The surface that the binder covers on this probable nicotinate-nucleotide adenylyltransferase from Pseudomonadota consists of an exposed strand, the loop that follows it and the flanking helices. It offers backbone groups for hydrogen bonding amid a mixture of aromatic, aliphatic and charged side chains.

The target sequence is: MTAPIGILGGTFDPIHNGHLRIAQEALEQCDLAEVRFVPCGTPPHRPAPKADAKARWEMLRLALNGHPDFLVDVHEIFRTDPCYTVDTLAALRAELGMQQPLCLILGGDAFLQLHTWHEWKRLFELAHIVVLQRAGSPPLGNAVNDADAALQEEYRARLAPGANALHEVPDGRIFVADMPALEISSTDIRRRCAEDKSVRYLVPDVVANYINTNSLYRTC

The starting minibinder, 65 residues long, is: MSELLKKMLEYAKELFEKMGIDLEKKDVTITQLSENKISYGIEDEPTFTFFADPETGELLFARIS

Folding the sequences together gives this model.
């Protein structure tokens, strides 16, 4: 088996150091070949992004410059129909073949709501799921006990004891990794910009400069 | 050129228009890597690699490197 490829989806409005740390922790703890950032143009069940598609992918490109293992997939960001993760993974599977391990990278909170995602059980036919659980959060195994019953069943059936399982098969496992807590969110960054407050150290300097030069997030 | 390649180039052109990249004003090299995979080398831009559905030519993946 070749090393797994990580997939990190999101609106990235904007990309921030929290996203970058999640991607780096997944890369290192799962021994991934690379992480592909997949920005969404039309997020299902969420308000439209504040920055337009061009601005968001430009900030991603700037943020990832110089990292040889972080790539951007721009196909979805300019789409007008809803972005469903199952469709993204199906396209990647078609590109990469049936033997390439894929890892969908999620935070603990997103994982606990996975059962609400379009065709969520099919995700396991296409990829592994890697959950990055923040320090200070309840252990994911405990939090799952209060989650949807179908999600609990999948968790127990698929939980891997170590990252090596992600390398042995192309899909179907769940791996949980711990990471340091970073209290960084795009919503807080947008609010700070609207209040003329600095976002230094919340985003890479090149992203902060792009935001200022293009007057992004100045309202609301 | 093959019908599949024509469709891939049409989809790629649409994507570049949305990205604001005017191919007619730049030096562009298009390399066909396989029947359904093409690469764009564009002056002052990153390299784009497109992978397409072999039946429809619709882009399934576009990677920037």

All structures and outcomes here come from computation, and none from an assay.

In the starting model, the binder's fourth strand pairs with target V72 and V74, while its first helix lies against target W57, V74 and F78. Each step makes substitutions in the incumbent, the best design so far, and they are carried forward only if the variant displaces it.

The first step is M19→L/F51→K. Binder M19, in the first helix, rests on target W57, V74 and F78, and F51, in the third strand, on target A94 and E95. Computationally, the variant binds less favorably than the incumbent. It cannot be placed reliably on the target, so either change may be responsible.

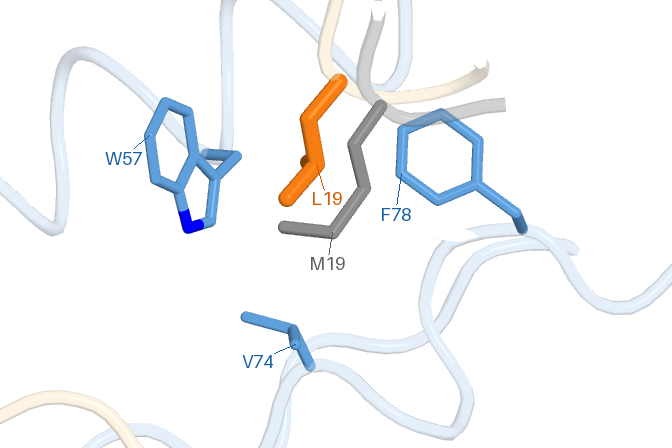
M19→L near target W57, V74 and F78, with the old side chain gray, the new one orange and target residues blue. Each close-up shows one of several predicted models, with close polar atoms joined by dashes; the text goes by what most predictions agree on, which may be fewer bonds.

L60→Y replaces a fourth-strand leucine that only grazes target H75 and A91. The substitution makes predicted binding weaker. No dependable arrangement emerges, though the ring may be too bulky for this site.

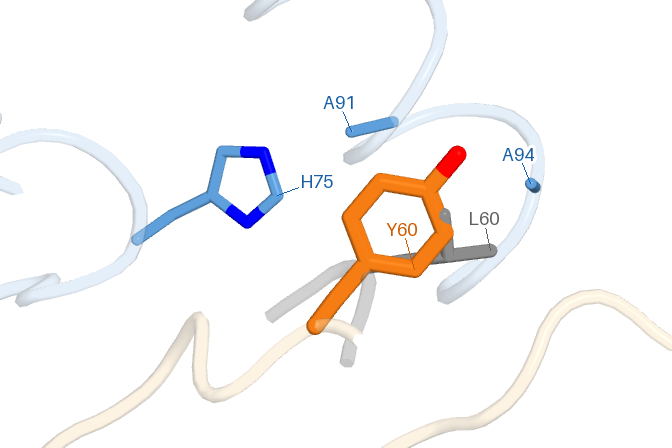
L60→Y beside target H75, A91 and A94.

F61→N/I64→Y also alters the fourth strand. Binder F61 lies against target D73, L92 and E95, while I64 touches target W57 and V74 and pairs with the V72 backbone. Relative to the incumbent, the variant is predicted to bind better, and both substitutions are kept. N61 hydrogen-bonds to target E95 and the A91 backbone, and Y64 retains the pairing while contacting target W57, R61 and V72. A small polar group plausibly suits the acidic patch, and a ring the tryptophan and arginine, but this step cannot separate their contributions.

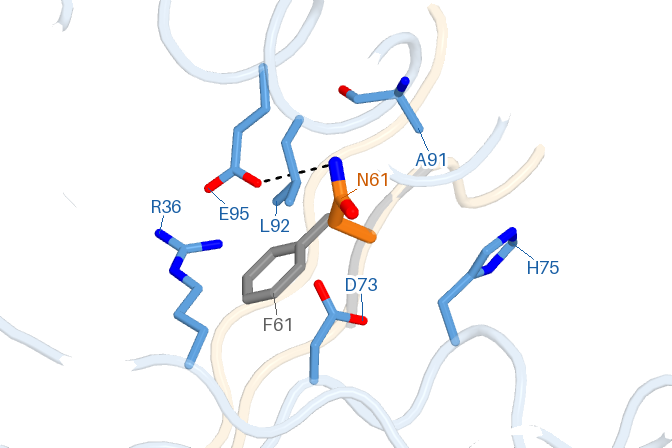
F61→N among target D73, A91, L92 and E95.

F51→A/Y64→L removes two binder rings, one from target A94 and E95, the other from target W57, R61 and V72. In the model, this looks like a worse binder than the incumbent. A51 no longer reaches target A94, and L64 misses target R61, suggesting a cost in lost packing.

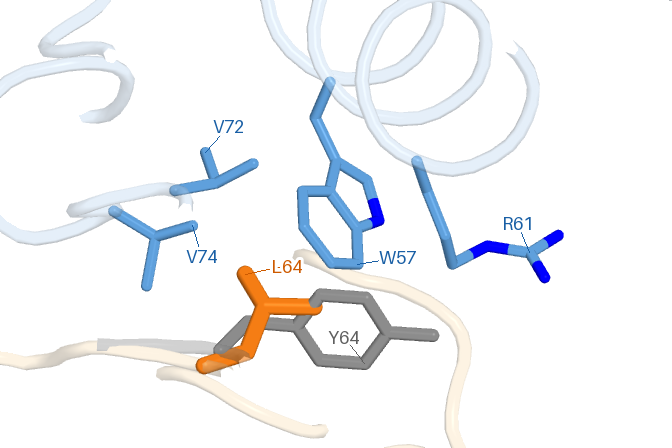
Y64→L beside target W57, R61, V72 and V74.

L15→W enlarges a first-helix residue that touches target V74 and F78. The computed association is strongly disfavored relative to the incumbent. The binder's placement is uncertain; an indole may not fit between helix and target.

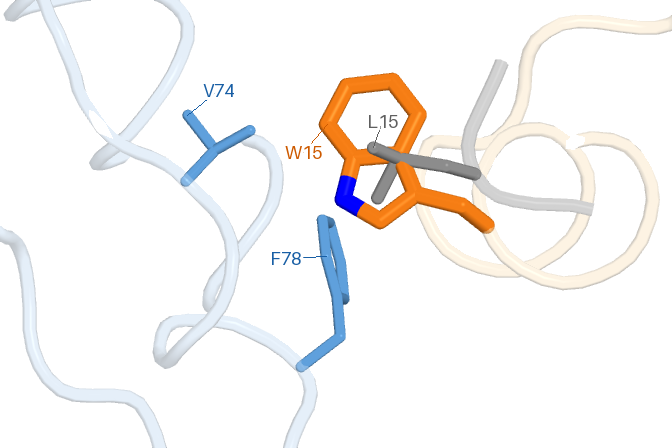
L15→W near target V74 and F78.

K18→L/F51→R changes a first-helix lysine lying on target F78 and the ring covering target A94 and E95. Computationally, this binder compares unfavorably with the incumbent. L18 still meets target F78, but R51 only brushes target A91, A94 and E95, and the hydrogen bonds from binder L59 to target H75 and binder N61 to target E95 disappear. Phenylalanine may cover this helical patch better, although no step so far changes it alone.

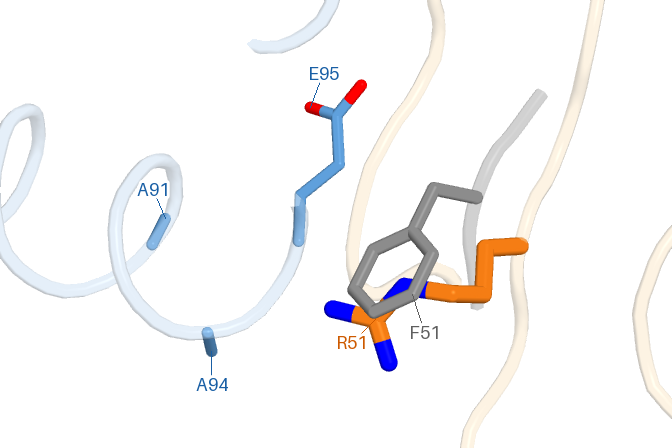
F51→R beside target A91, A94 and E95.

Y11→Q replaces a first-helix tyrosine that has no persistent contact with the target. It makes predicted binding much stronger and joins the incumbent. Q11 has no lasting contact either, so the contacts do not explain the gain.

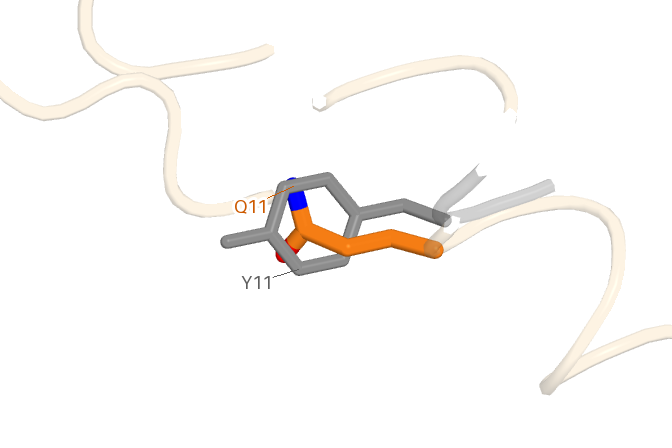
Y11→Q, with no target residue close enough to draw.

N61→I/A62→H changes neighbors in the fourth strand. N61 hydrogen-bonds to target E95, while A62 bonds through its backbone to target D73 and V74 and nestles against V74 and H75. Relative to the incumbent, the variant is expected to bind far worse. The binder shifts, bringing I61 onto target V74 and H62 to target R36 and E95, and Y64 loses its pairing with target V72. The substitutions seem to disturb the alignment of the strands.

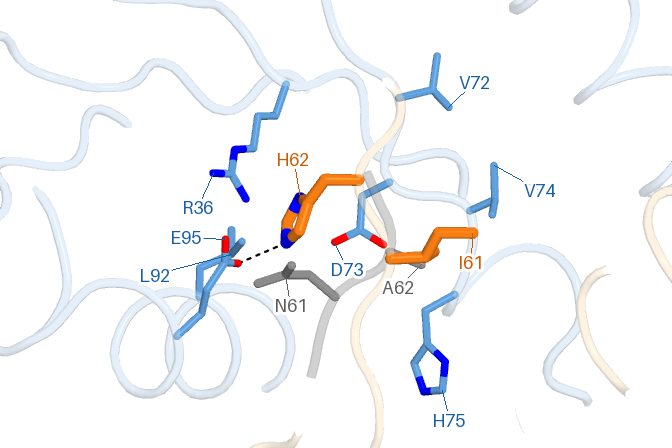
N61→I/A62→H near target R36, V74 and E95, with the old binder laid onto the new pose.

L15→F/L59→N involves the helix leucine touching target F78 and a loop leucine whose backbone bonds to target H75. The modelled variant looks like a far worse binder than the incumbent. In a shifted pose, F15 meets target I77, N59 has no steady partner, and binder M19 and F48 lose hydrophobic contacts. As with tryptophan, a ring at position 15 may displace the helix, though N59 could contribute.

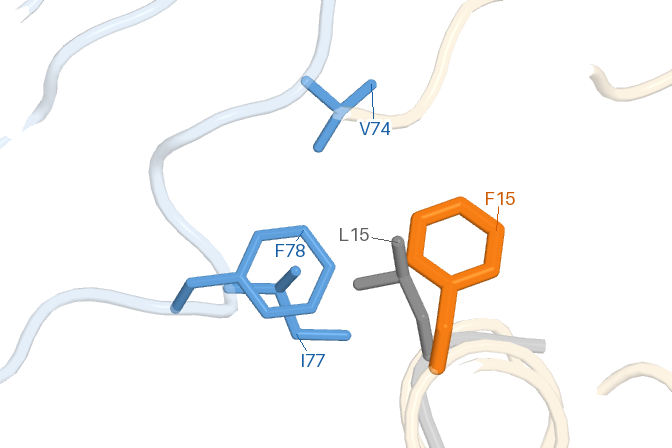
L15→F near target V74, I77 and F78.

L15→M/Y64→P replaces the same leucine on target F78 and the tyrosine that contacts target W57 and R61 and pairs with V72. Predicted association is heavily disfavored relative to the incumbent. M15 touches target H75 and F78, while P64 touches target W57 and V74 but loses the pairing. Proline lacks an amide hydrogen and fits strands poorly, making it the likelier cause.

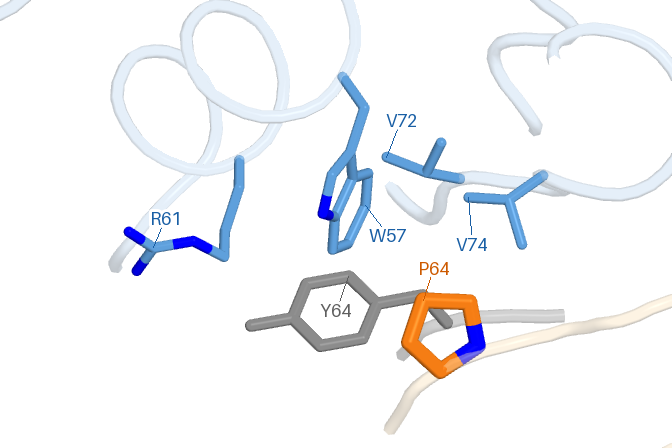
Y64→P beside target W57, R61, V72 and V74.

M19→L/F48→H alters the methionine spanning target W57, V74 and F78 and a third-strand ring that also leans on W57. Computationally, the variant binds far less favorably than the incumbent. There is no trustworthy complex to inspect, but a branched leucine and a polar histidine may cover this hydrophobic patch poorly.

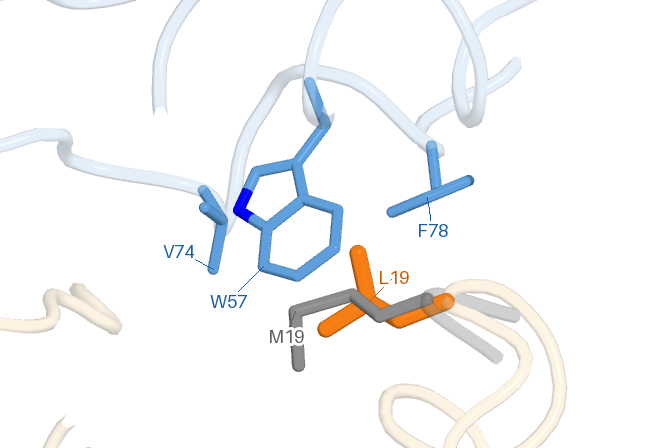
M19→L near target W57, V74 and F78.

L15→I/R63→L changes the leucine on target F78 and a fourth-strand arginine that touches target L71, forms a salt bridge with E95 and sits near the like charge of R36. The pair makes predicted binding about the same and is not kept. I15 skims target V74 and F78, and L63 rests on target R36 and L71. Relief of repulsion may offset the lost salt bridge and looser helix packing.

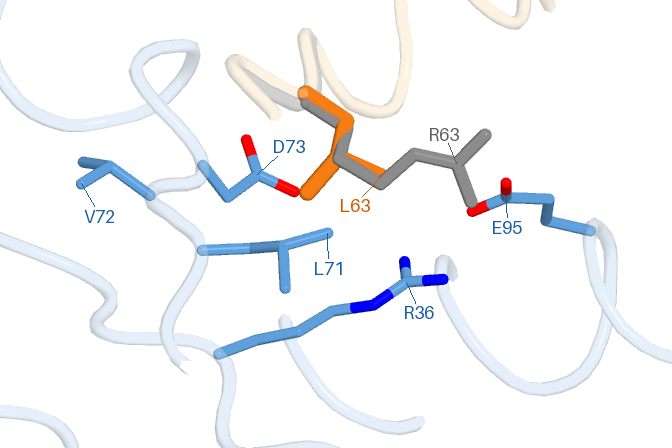
R63→L among target R36, L71 and E95.

N61→L/A62→R replaces the asparagine bonded to target E95 and the alanine held against target D73, V74 and H75. Relative to the incumbent, it is predicted to bind far worse. The model settles on no reliable pose. Losing a polar partner for target E95 and crowding the paired strands are both plausible causes.

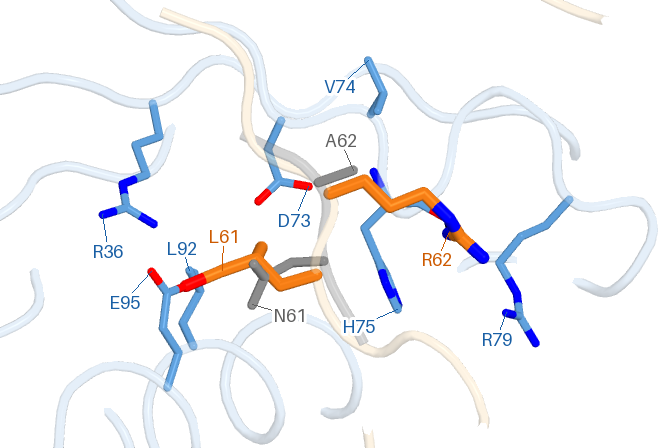
N61→L/A62→R near target D73, V74, H75 and E95.

F48→Y/A62→L adds a hydroxyl to the ring on target W57 and enlarges the alanine against target V74 and H75. In prediction, this looks like a far worse binder than the incumbent. Its contacts are uncertain, but the result again fits a shortage of room at binder position 62, without clearing Y48.

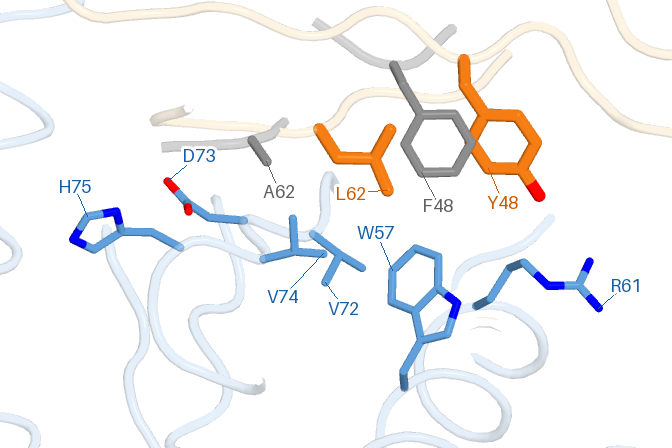
F48→Y/A62→L near target W57, D73, V74 and H75.

E43→G/N61→T changes a loop glutamate with no regular target contact and the asparagine bonded to target E95. The computed association is strongly favored over the incumbent, and both substitutions are carried forward. G43 also lacks a steady partner, whereas T61 keeps the hydrogen bond and fits against target A91, L92 and E95. Threonine's hydroxyl and methyl may suit this partly polar site, although an indirect effect of the glycine is also possible.

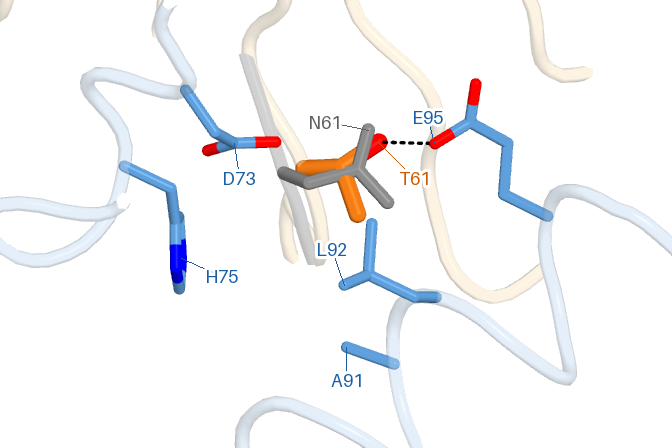
N61→T among target A91, L92 and E95.

Y64→L, now made alone, removes the ring lying on target W57 and R61. It makes modelled binding weaker. L64 keeps the contact with target W57 and the pairing with V72 but loses R61, which suggests that the tyrosine's reach to the arginine matters.

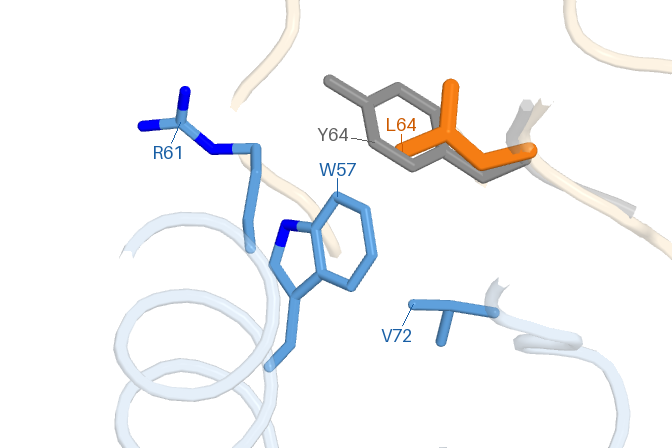
Y64→L beside target W57, R61 and V72.

K18→A/A62→H shortens the lysine on target F78 and enlarges the alanine against target V74 and H75. Relative to the incumbent, the variant is expected to bind far worse. Both new residues retain their predecessors' contacts, which therefore leave the loss unexplained, though it echoes the other enlargements at position 62.

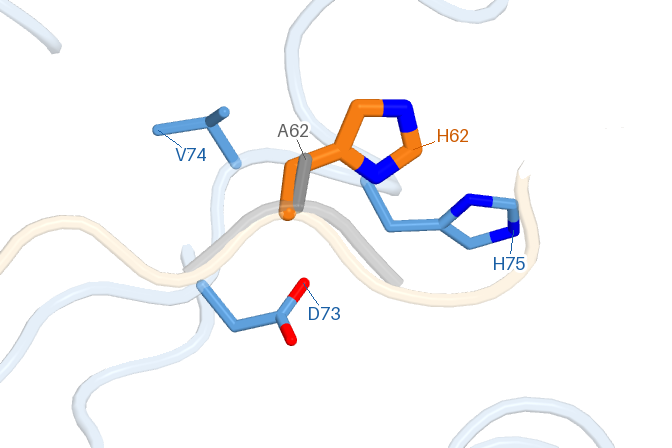
A62→H beside target D73, V74 and H75.

The best design overall carries Y11→Q/E43→G/F61→T/I64→Y and is predicted to bind far better than the start, with a confidently modelled interface. Its sequence is: MSELLKKMLEQAKELFEKMGIDLEKKDVTITQLSENKISYGIGDEPTFTFFADPETGELLTARYS

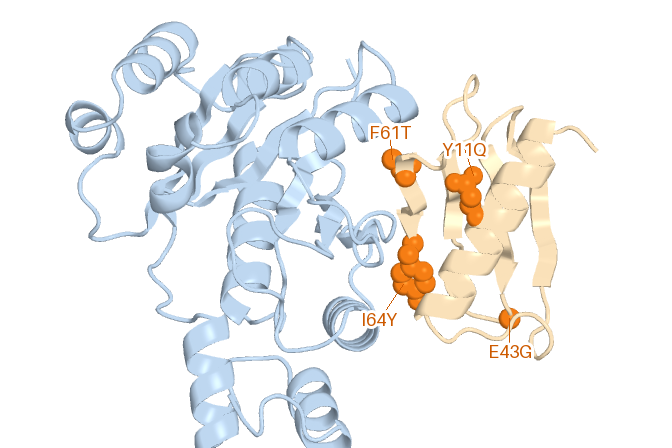
The final complex, with the target pale blue, the binder pale orange and side chains that differ from the start as orange spheres.

The predictions favor a binder whose fourth strand pairs with the target, using the backbone of positions 62 and 64 for target V72, D73 and V74, and that of 59 and 60 for target H75. Along this strand they favor a small polar residue at 61, such as threonine, for target E95, alanine at 62, and tyrosine at 64 to span target W57 and R61. Around it, binder L15, K18, M19 and F48 cover target F78 and W57, and binder F51 covers target A94 and E95. Away from the contacts, glutamine is preferred to tyrosine at 11, while the value of glycine at 43 is unresolved.

They disfavor aromatic rings at binder positions 15 and 60, large hydrophobic residues at 61, bulkier residues at 62, leucine or proline at 64, and the replacements tried for M19, F48 and F51. Only the preferences at 11, 15, 60 and 64 have support from single substitutions; the rest are inferred from paired changes.